How can a small helical binder grip a surface that mixes aromatic and aliphatic side chains with charged groups and exposed loop backbone? That is the problem at this site on a carbonic anhydrase from Bacteroidota. All structures here are computed, and every effect on binding is a prediction, not a measurement.

Target sequence: MRRYAFFNFILMNLFIWGVYFCEYHPKSHSHWDYSEKHGPPHWSEIDSNCNGKHQSPINIIDVETVPATFTKGIIETKYEKETTIKSVTNNGHSIQYNFDENLNSIEYASVEYKLKQFHFHSPSEHTLNGVSYPLEIHMVHHSAEKDAYIILSLLAQQGKADTVFSFLQKYLPLPSGETKTVEEKYDFGTTISSAFGVDSLSVYTYKGSLTTPPCSEEVYWIVMKDPIQISEKQLHMIQKLMPHNNHRDIKPLNNRIVYHEIIFDE

Starting binder: DEERERQFRAFARAFAANLRRYYGPDFDADRAAERVRDGFDPDDPFSPFYRLQQYAKSLPPDDPERRELGEYLERALR

Backbone model:
């Protein structure tokens, strides 16, 4: 059936045989990063999905998008007023803020995709009309039922300081490879609602992939059309903690349609 | 295969009808519908087929567009 279902079955079997094989011939872990030696052109050596035909990121050309009249009532955002950030991780590729059990989700066609984490790329991975932005934020939602992702992408440009970033900075800097537990409740829901516009959001949507290995093509992208603003200081703080240019090159659209949609709660 | 192609062609008619409704008669909706061939998968909830099916279900029961889309989309499943 689906690559995910087949993958999960294979992984279970490989675990059993992997334990036996690892005892005699330990499986080495392949390294990936953004360098010349281990960067995006080499990621298909780690996972063949990275050479798939429906990869992300892409260049979104607004006039070539198809306005969609068929999203009303299919996509609903559900962000709460009070959220606990579980931890902050510097995984050597990005700064990632993780959530434990929470109520923030995107519901797509009656399937709930729970917010798991968000992280950063600089410069942006998606481009709009060939324009790259200083920062892109990926809010990652996952459905265990479908084993698929909805990623809400925010593009950021330099401007006024952002209040969410002011809160996030208090757990930084964080050395590569480290995780810091956060044991605070934050009104993250109001901040998210503010960023998305409670009444409506102009977005681009398309089906693509994770932008890092394993590059799995079970990702539904929602890219906000209008960028948010962050200060120069906030931008530099995040950039200093990540690899230089931790973004993947643009991938071919390959006959995919990018929709231009309005998401609203009414 | 022959069945998959028949399913895609039925879906493509529904998709083109939706596009013509938005873009009008001068838009080459059939060419745009052919562009989504690689993304056609009736079993994938993120495919254009599923999205269009859910849209049709969201329309009022007596809406002529709902009936038109429903007829095409049912043929795509046969």
């Amino acid at each position: 059936m689906r690559r995910y279902a087949f993958f999960n079955f294979i992984l279970m079997n490989l675990f059993i045989w992997g334990v036996y094989f690892c005892e005699y011939h330990p499986k080495s872990h392949s390294h990936w990063d953004y360098s010349e030696k281990h960067g995006p052109p080499h990621w298909s050596e780690i996972d063949s999905n990275c050479n798939g035909k429906h990869q992300s990121p892409i260049n979104i050309i607004d006039v070539e998008t198809v306005p969609a009249t068929f999203t009303k009532g299919i996509i609903e955002t559900k962000y709460e007023k009070e959220t606990t950030i579980k931890s902050v991780t510097n995984n050597g590729h990005s700064i990632q803020y993780n959530f434990d059990e929470n109520l923030n989700s995107i519901e797509y066609a009656s399937v709930e995709y729970k917010l798991k984490q968000f992280h950063f790329h600089s410069p942006s991975e998606h481009t709009l009309n060939g324009v790259s932005y200083p920062l892109e934020i990926h809010m990652v939602h996952h459905s265990a039922e479908k084993d698929a992702y909805i990623i809400l992408s925010l593009l950021a440009q330099q401007g006024k300081a952002d209040t969410v970033f002011s809160f996030l900075q208090k757990y930084l800097p964080l050395p590569s490879g480290e995780t810091k537990t956060v044991e605070e409740k934050y009104d993250f829901g109001t901040t998210i609602s503010s960023a998305f516009g409670v009444d409506s959001l102009s977005v681009y949507t398309y089906k693509g992939s994770l932008t890092t290995p394993p590059c799995s093509e079970e990702v539904y992208w929602i890219v906000m059309k209008d960028p948010i603003q962050i200060s120069e200081k906030q931008l530099h703080m995040i950039q200093k903690l990540m690899p230089h240019n931790n973004h993947r090159d643009i991938k071919p659209l390959n006959n995919r349609i990018v929709y231009h949609e309005i998401i609203f709660d009414e | 295969d022959e069945e998959r192609e028949r399913q895609f062609r039925a879906f493509a008619r529904a998709f083109a009808a939706n596009l013509r409704r938005y873009y009008g008669p001068d838009f080459d909706a059939d060419r745009a519908a052919e562009r989504v061939r690689d993304g056609f998968d009736p079993d994938d909830p993120f495919s254009p087929f599923y999205r269009l099916q859910q849209y049709a279900k969201s329309l009022p029961p007596d809406d002529p567009e709902r009936r038109e889309l429903g007829e095409y989309l049912e043929r795509a499943l046969r």

Initially, binder Phe46 lies among target residues including Tyr108, Ile150 and Tyr220. Binder Asp44 and Arg51 form salt bridges with target Lys207 and Glu261, respectively. Each candidate carries mutations to the incumbent, the best binder so far.

What happens on changing asparagine 18 to aspartate and proline 48 to valine?

Result: Predicted affinity is lower. Both original residues only graze the target, Asn18 at target Thr69 and Phe70, and Pro48 at target Tyr259. The candidate has no reliable bound model, so contacts cannot explain the loss.

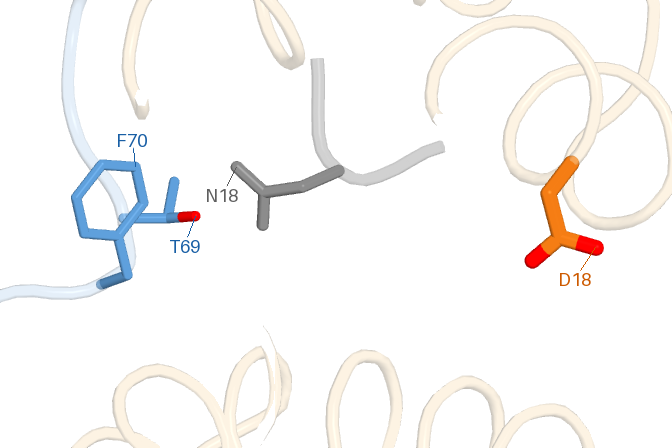
Asparagine 18 to aspartate near target Thr69 and Phe70, with the old side chain gray, the new one orange and target residues blue. These views use one predicted model apiece and draw its polar contacts as dashes; only those that persist from model to model count as bonds in the text.

What does changing aspartate 44 to glutamate do?

Result: It is predicted to weaken binding. Binder Asp44 pairs with target Lys207 from a loop. Glutamate keeps the charge but is longer, so reach may matter, although its placement is uncertain.

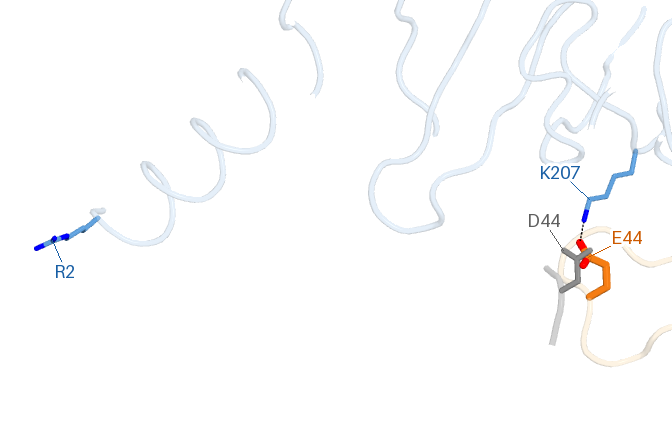
Aspartate 44 to glutamate, with target Arg2 and Lys207.

How does phenylalanine 15 to methionine fare alongside arginine 51 to tryptophan?

Result: The pair gives a predicted loss. Both original side chains rest against target Phe70 and Tyr259, and the arginine also bonds to target Tyr220 and Glu261. Tryptophan cannot supply that salt bridge, but no dependable structure emerges and neither mutation is tested alone.

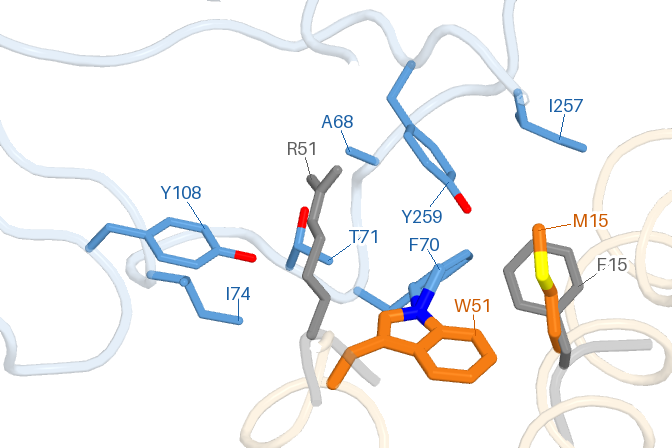
Arginine 51 to tryptophan and phenylalanine 15 to methionine, with target Phe70, Tyr108 and Tyr259.

What follows from changing glycine 39 to aspartate?

Result: Predicted affinity is higher, and this candidate becomes the incumbent. The loop glycine has no steady target contact, whereas aspartate forms a salt bridge with target Lys207 and a hydrogen bond with target Tyr259. These additions appear to outweigh some packing lost elsewhere.

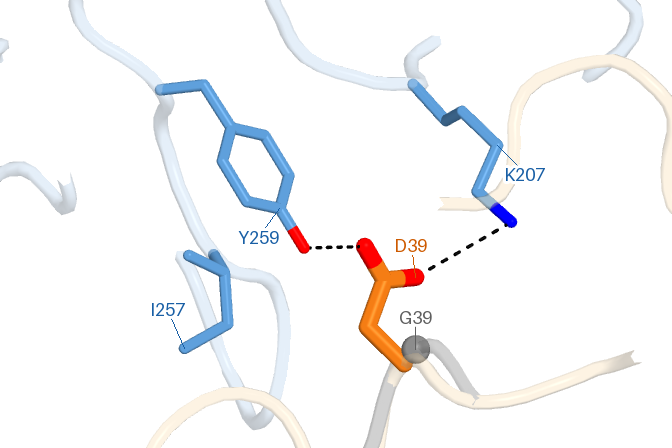
Glycine 39 to aspartate, with target Lys207, Ile257 and Tyr259.

What about asparagine 18 to phenylalanine with phenylalanine 46 to isoleucine?

Result: Together they are predicted to weaken binding. Binder position 18 trades a hydrogen bond with target Thr69 for packing against target Phe70, while the smaller Ile46 no longer reaches target Ile150. The binder also shifts, and either mutation could be responsible.

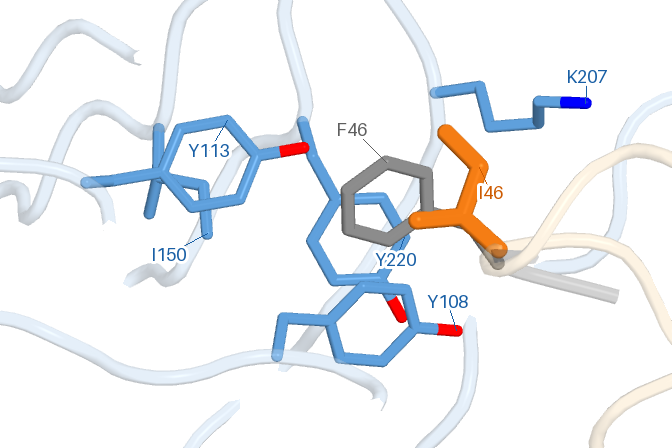
Phenylalanine 46 to isoleucine, with target Tyr108, Ile150 and Tyr220.

How does tyrosine 22 to leucine combine with phenylalanine 46 to isoleucine?

Result: The predicted loss is large. The binder gives up the ring touching target Thr69 and the ring lying against target Tyr108, Ile150, Lys207 and Tyr220. Smaller side chains may cover these surfaces poorly, but the candidate cannot be placed with confidence.

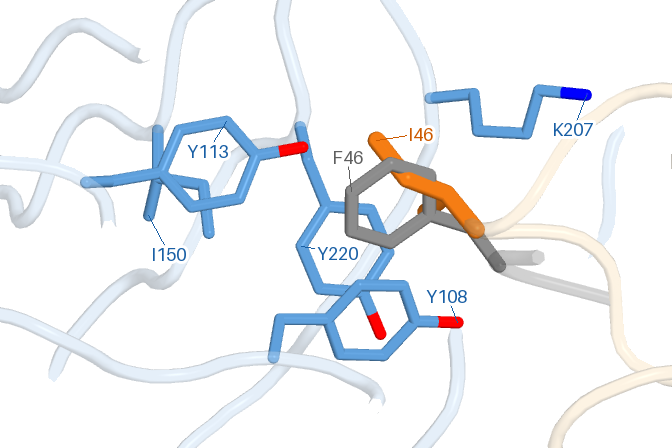
Phenylalanine 46 to isoleucine, with target Tyr108, Tyr113, Ile150, Lys207 and Tyr220.

What comes of phenylalanine 46 to tryptophan plus arginine 51 to tyrosine?

Result: Predicted affinity falls. Binder Trp46 adds contact with target Tyr113. Binder Tyr51 keeps the hydrogen bond to target Tyr220 and gains packing, but loses the salt bridge to target Glu261. That charge pair may be worth more than the added packing, though the tryptophan could also contribute.

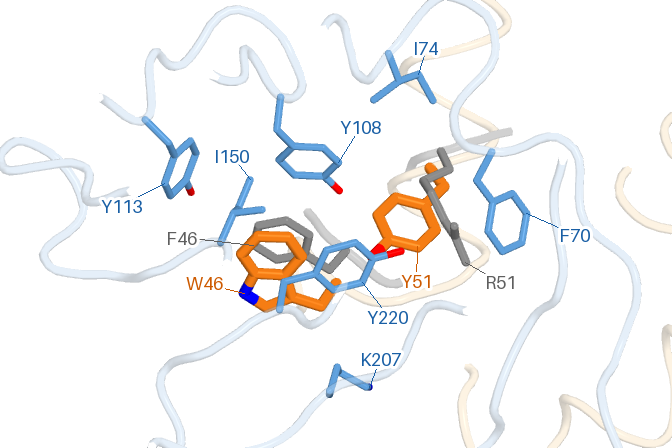
Arginine 51 to tyrosine and phenylalanine 46 to tryptophan, with target Phe70, Tyr108, Tyr113 and Tyr220.

What is the effect of phenylalanine 27 to asparagine with serine 58 to methionine?

Result: Predicted affinity is much lower. Binder Phe27 leans on target Pro67, while binder Ser58 only brushes target Lys72. Losing the ring against proline is a plausible cause, but there is no trustworthy bound structure to check.

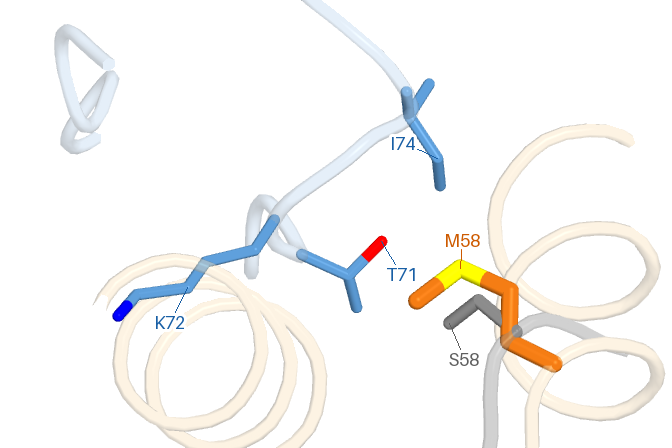
Serine 58 to methionine, with target Thr71, Lys72 and Ile74.

How do glutamine 7 to arginine and phenylalanine 15 to tryptophan perform?

Result: They bring a predicted gain, and both carry forward. Binder position 7 has no lasting target contact either way. On the same helix, position 15 moves from target Val66 to Ala68, Thr69 and Tyr259, while binder Asn18 gains a hydrogen bond to the target Phe70 backbone. The larger ring may seat the helix better, though its effect is not isolated.

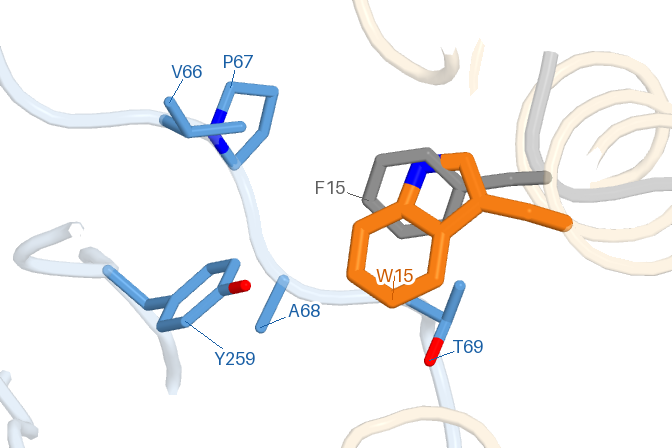
Phenylalanine 15 to tryptophan, with target Val66, Ala68, Thr69 and Tyr259.

What happens with asparagine 18 to tyrosine and glutamate 65 to histidine?

Result: The pair is predicted to weaken binding greatly. Binder Tyr18 bonds to the backbone of target Pro67 instead of Phe70 and leaves target Thr69. Binder position 65 makes no steady contact, so suspicion falls on the tyrosine.

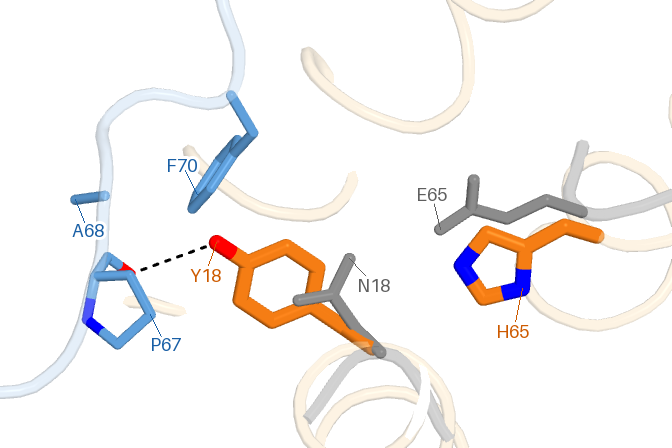
Asparagine 18 to tyrosine and glutamate 65 to histidine, with target Pro67, Ala68 and Phe70.

What does arginine 78 to glutamate do?

Result: Predicted affinity is essentially unchanged, and the incumbent stays. Neither side chain at the binder's end engages the target steadily, which may explain the tolerance. Binder Arg51 loses its hydrogen bond to target Tyr220 without evident cost.

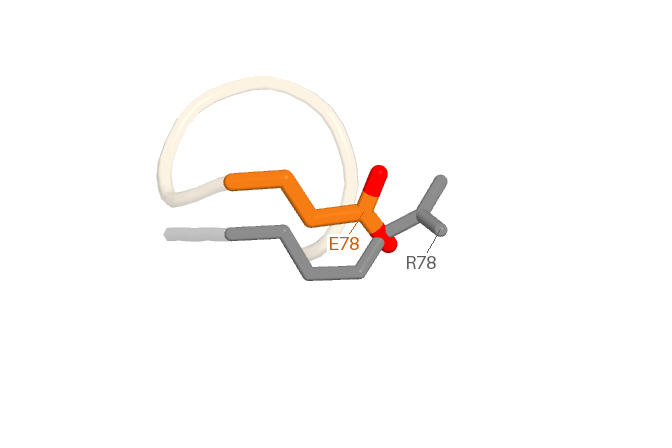
Arginine 78 to glutamate, with no target residue close enough to draw.

How does tyrosine 50 to arginine fare with glutamine 54 to valine?

Result: This is a predicted loss. On the binder's third helix, position 50 exchanges packing against target Tyr108 for a hydrogen bond to the target Ala109 backbone, and Val54 adds contact with target Ile74. These gains may not repay the lost aromatic contact.

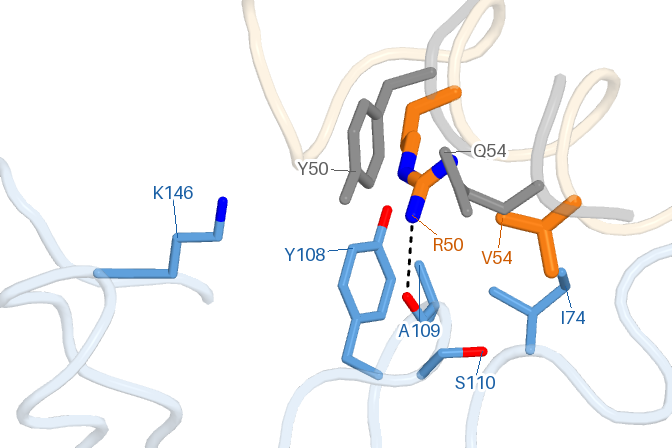
Glutamine 54 to valine and tyrosine 50 to arginine, with target Ile74, Tyr108 and Ala109.

What does asparagine 18 to tyrosine do alone?

Result: Predicted affinity drops sharply, so this mutation is costly even without binder His65. The ring lies against target Phe70, but the backbone hydrogen bond disappears. The binder shifts, and its Trp15 leaves target Ala68 and Thr69.

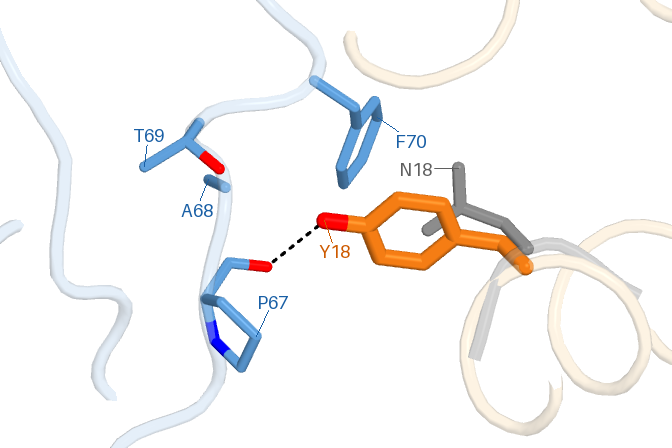
Asparagine 18 to tyrosine, with target Pro67, Ala68, Thr69 and Phe70.

What about asparagine 18 to histidine?

Result: A large predicted loss follows. Histidine keeps contact with target Thr69 but misses the bond to the target Phe70 backbone. Polarity alone seems insufficient here, suggesting that the size and geometry of asparagine's amide matter.

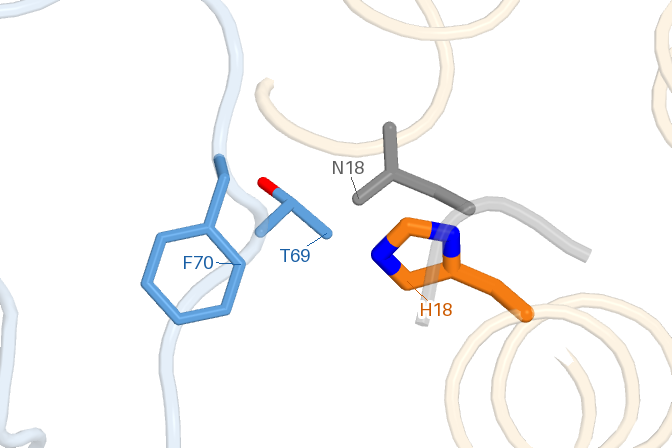
Asparagine 18 to histidine, with target Thr69 and Phe70.

What comes of phenylalanine 46 to methionine and tyrosine 50 to serine?

Result: They are predicted to weaken binding severely. Both original rings touch target Tyr108, and binder Phe46 also covers the surrounding patch. A flexible chain and a small hydroxyl probably replace them poorly, although the bound arrangement is unresolved.

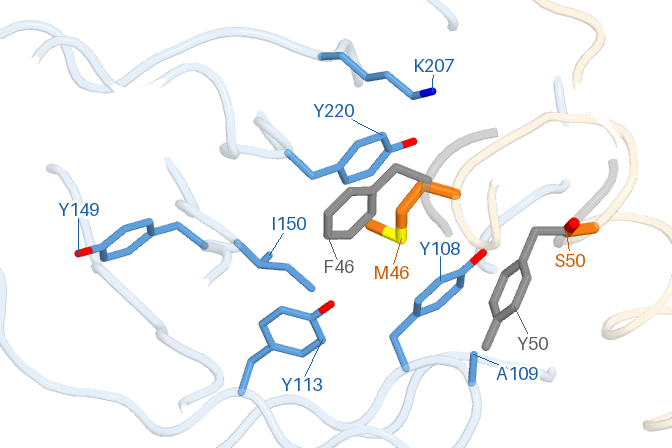
Phenylalanine 46 to methionine and tyrosine 50 to serine, with target Tyr108, Ile150 and Tyr220.

How do tryptophan 15 to tyrosine and tyrosine 22 to arginine perform?

Result: They are predicted to strengthen binding greatly, giving a new incumbent. Binder Tyr15 lets go of target Tyr259, stays against Ala68 and Thr69, and adds a hydrogen bond to the target Pro67 backbone. Binder Arg22 preserves packing against target Phe70. A ring that both packs and bonds may suit this loop, but the credit cannot be divided between the mutations.

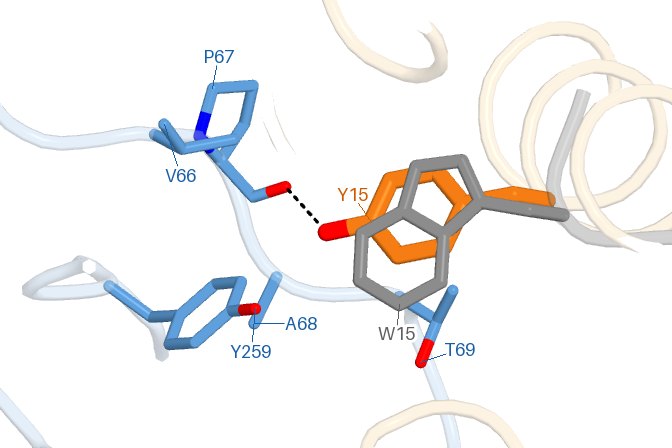
Tryptophan 15 to tyrosine, with target Pro67, Ala68, Thr69 and Tyr259.

What follows from asparagine 18 to leucine with phenylalanine 27 to tyrosine?

Result: Predicted affinity is far lower. Binder Leu18 touches target Phe70, but its side chain cannot hydrogen-bond, and binder Tyr27 only skims target Pro67. Binder Tyr15 also slips off target Ala68 and Thr69. Both mutations may contribute.

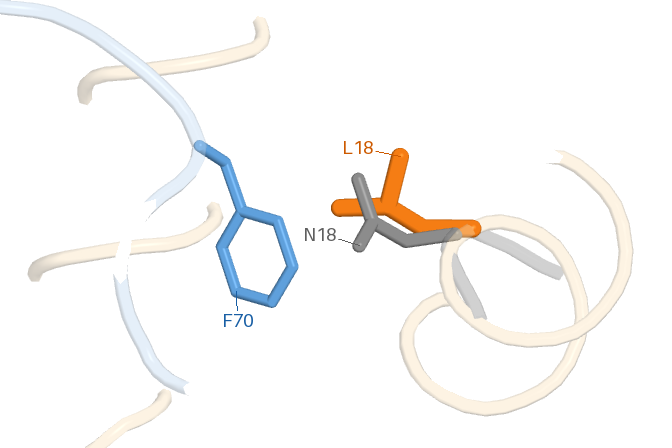
Asparagine 18 to leucine beside target Phe70.

The best design overall carries glutamine 7 to arginine, phenylalanine 15 to tyrosine, tyrosine 22 to arginine and glycine 39 to aspartate. Its predicted affinity is far higher than the starting binder's, and its interface is modelled with confidence.

Final binder: DEERERRFRAFARAYAANLRRRYGPDFDADRAAERVRDDFDPDDPFSPFYRLQQYAKSLPPDDPERRELGEYLERALR

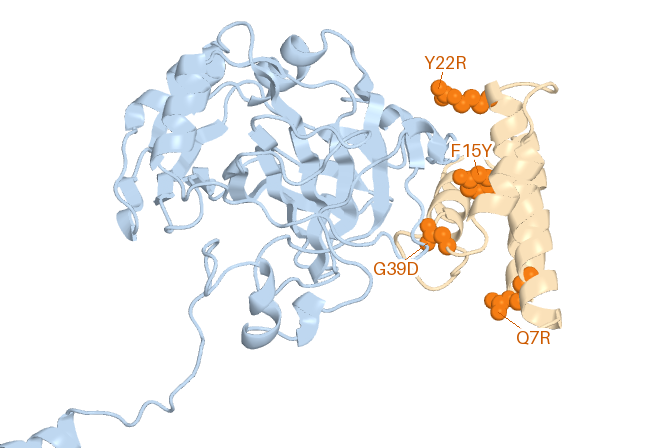
The final complex, with the target pale blue, the binder pale orange and side chains that differ from the start as orange spheres.

Along the target loop from Pro67 to Phe70, the predictions favor packing combined with hydrogen bonds to the backbone. Binder Tyr15 and Asn18 supply both, with Arg22 and Phe27 packing alongside. Near target Lys207 they favor short acidic side chains at binder positions 39 and 44. Paired mutations also suggest keeping aromatic rings at binder positions 46 and 50 against target Tyr108, and arginine at 51 opposite target Glu261.

The clearest change to avoid is replacing binder Asn18, since every candidate that does so shows a predicted loss. The predictions also disfavor lengthening binder Asp44 and, less certainly, removing the rings at positions 27, 46 and 50 or trading the charge at 51 for extra packing.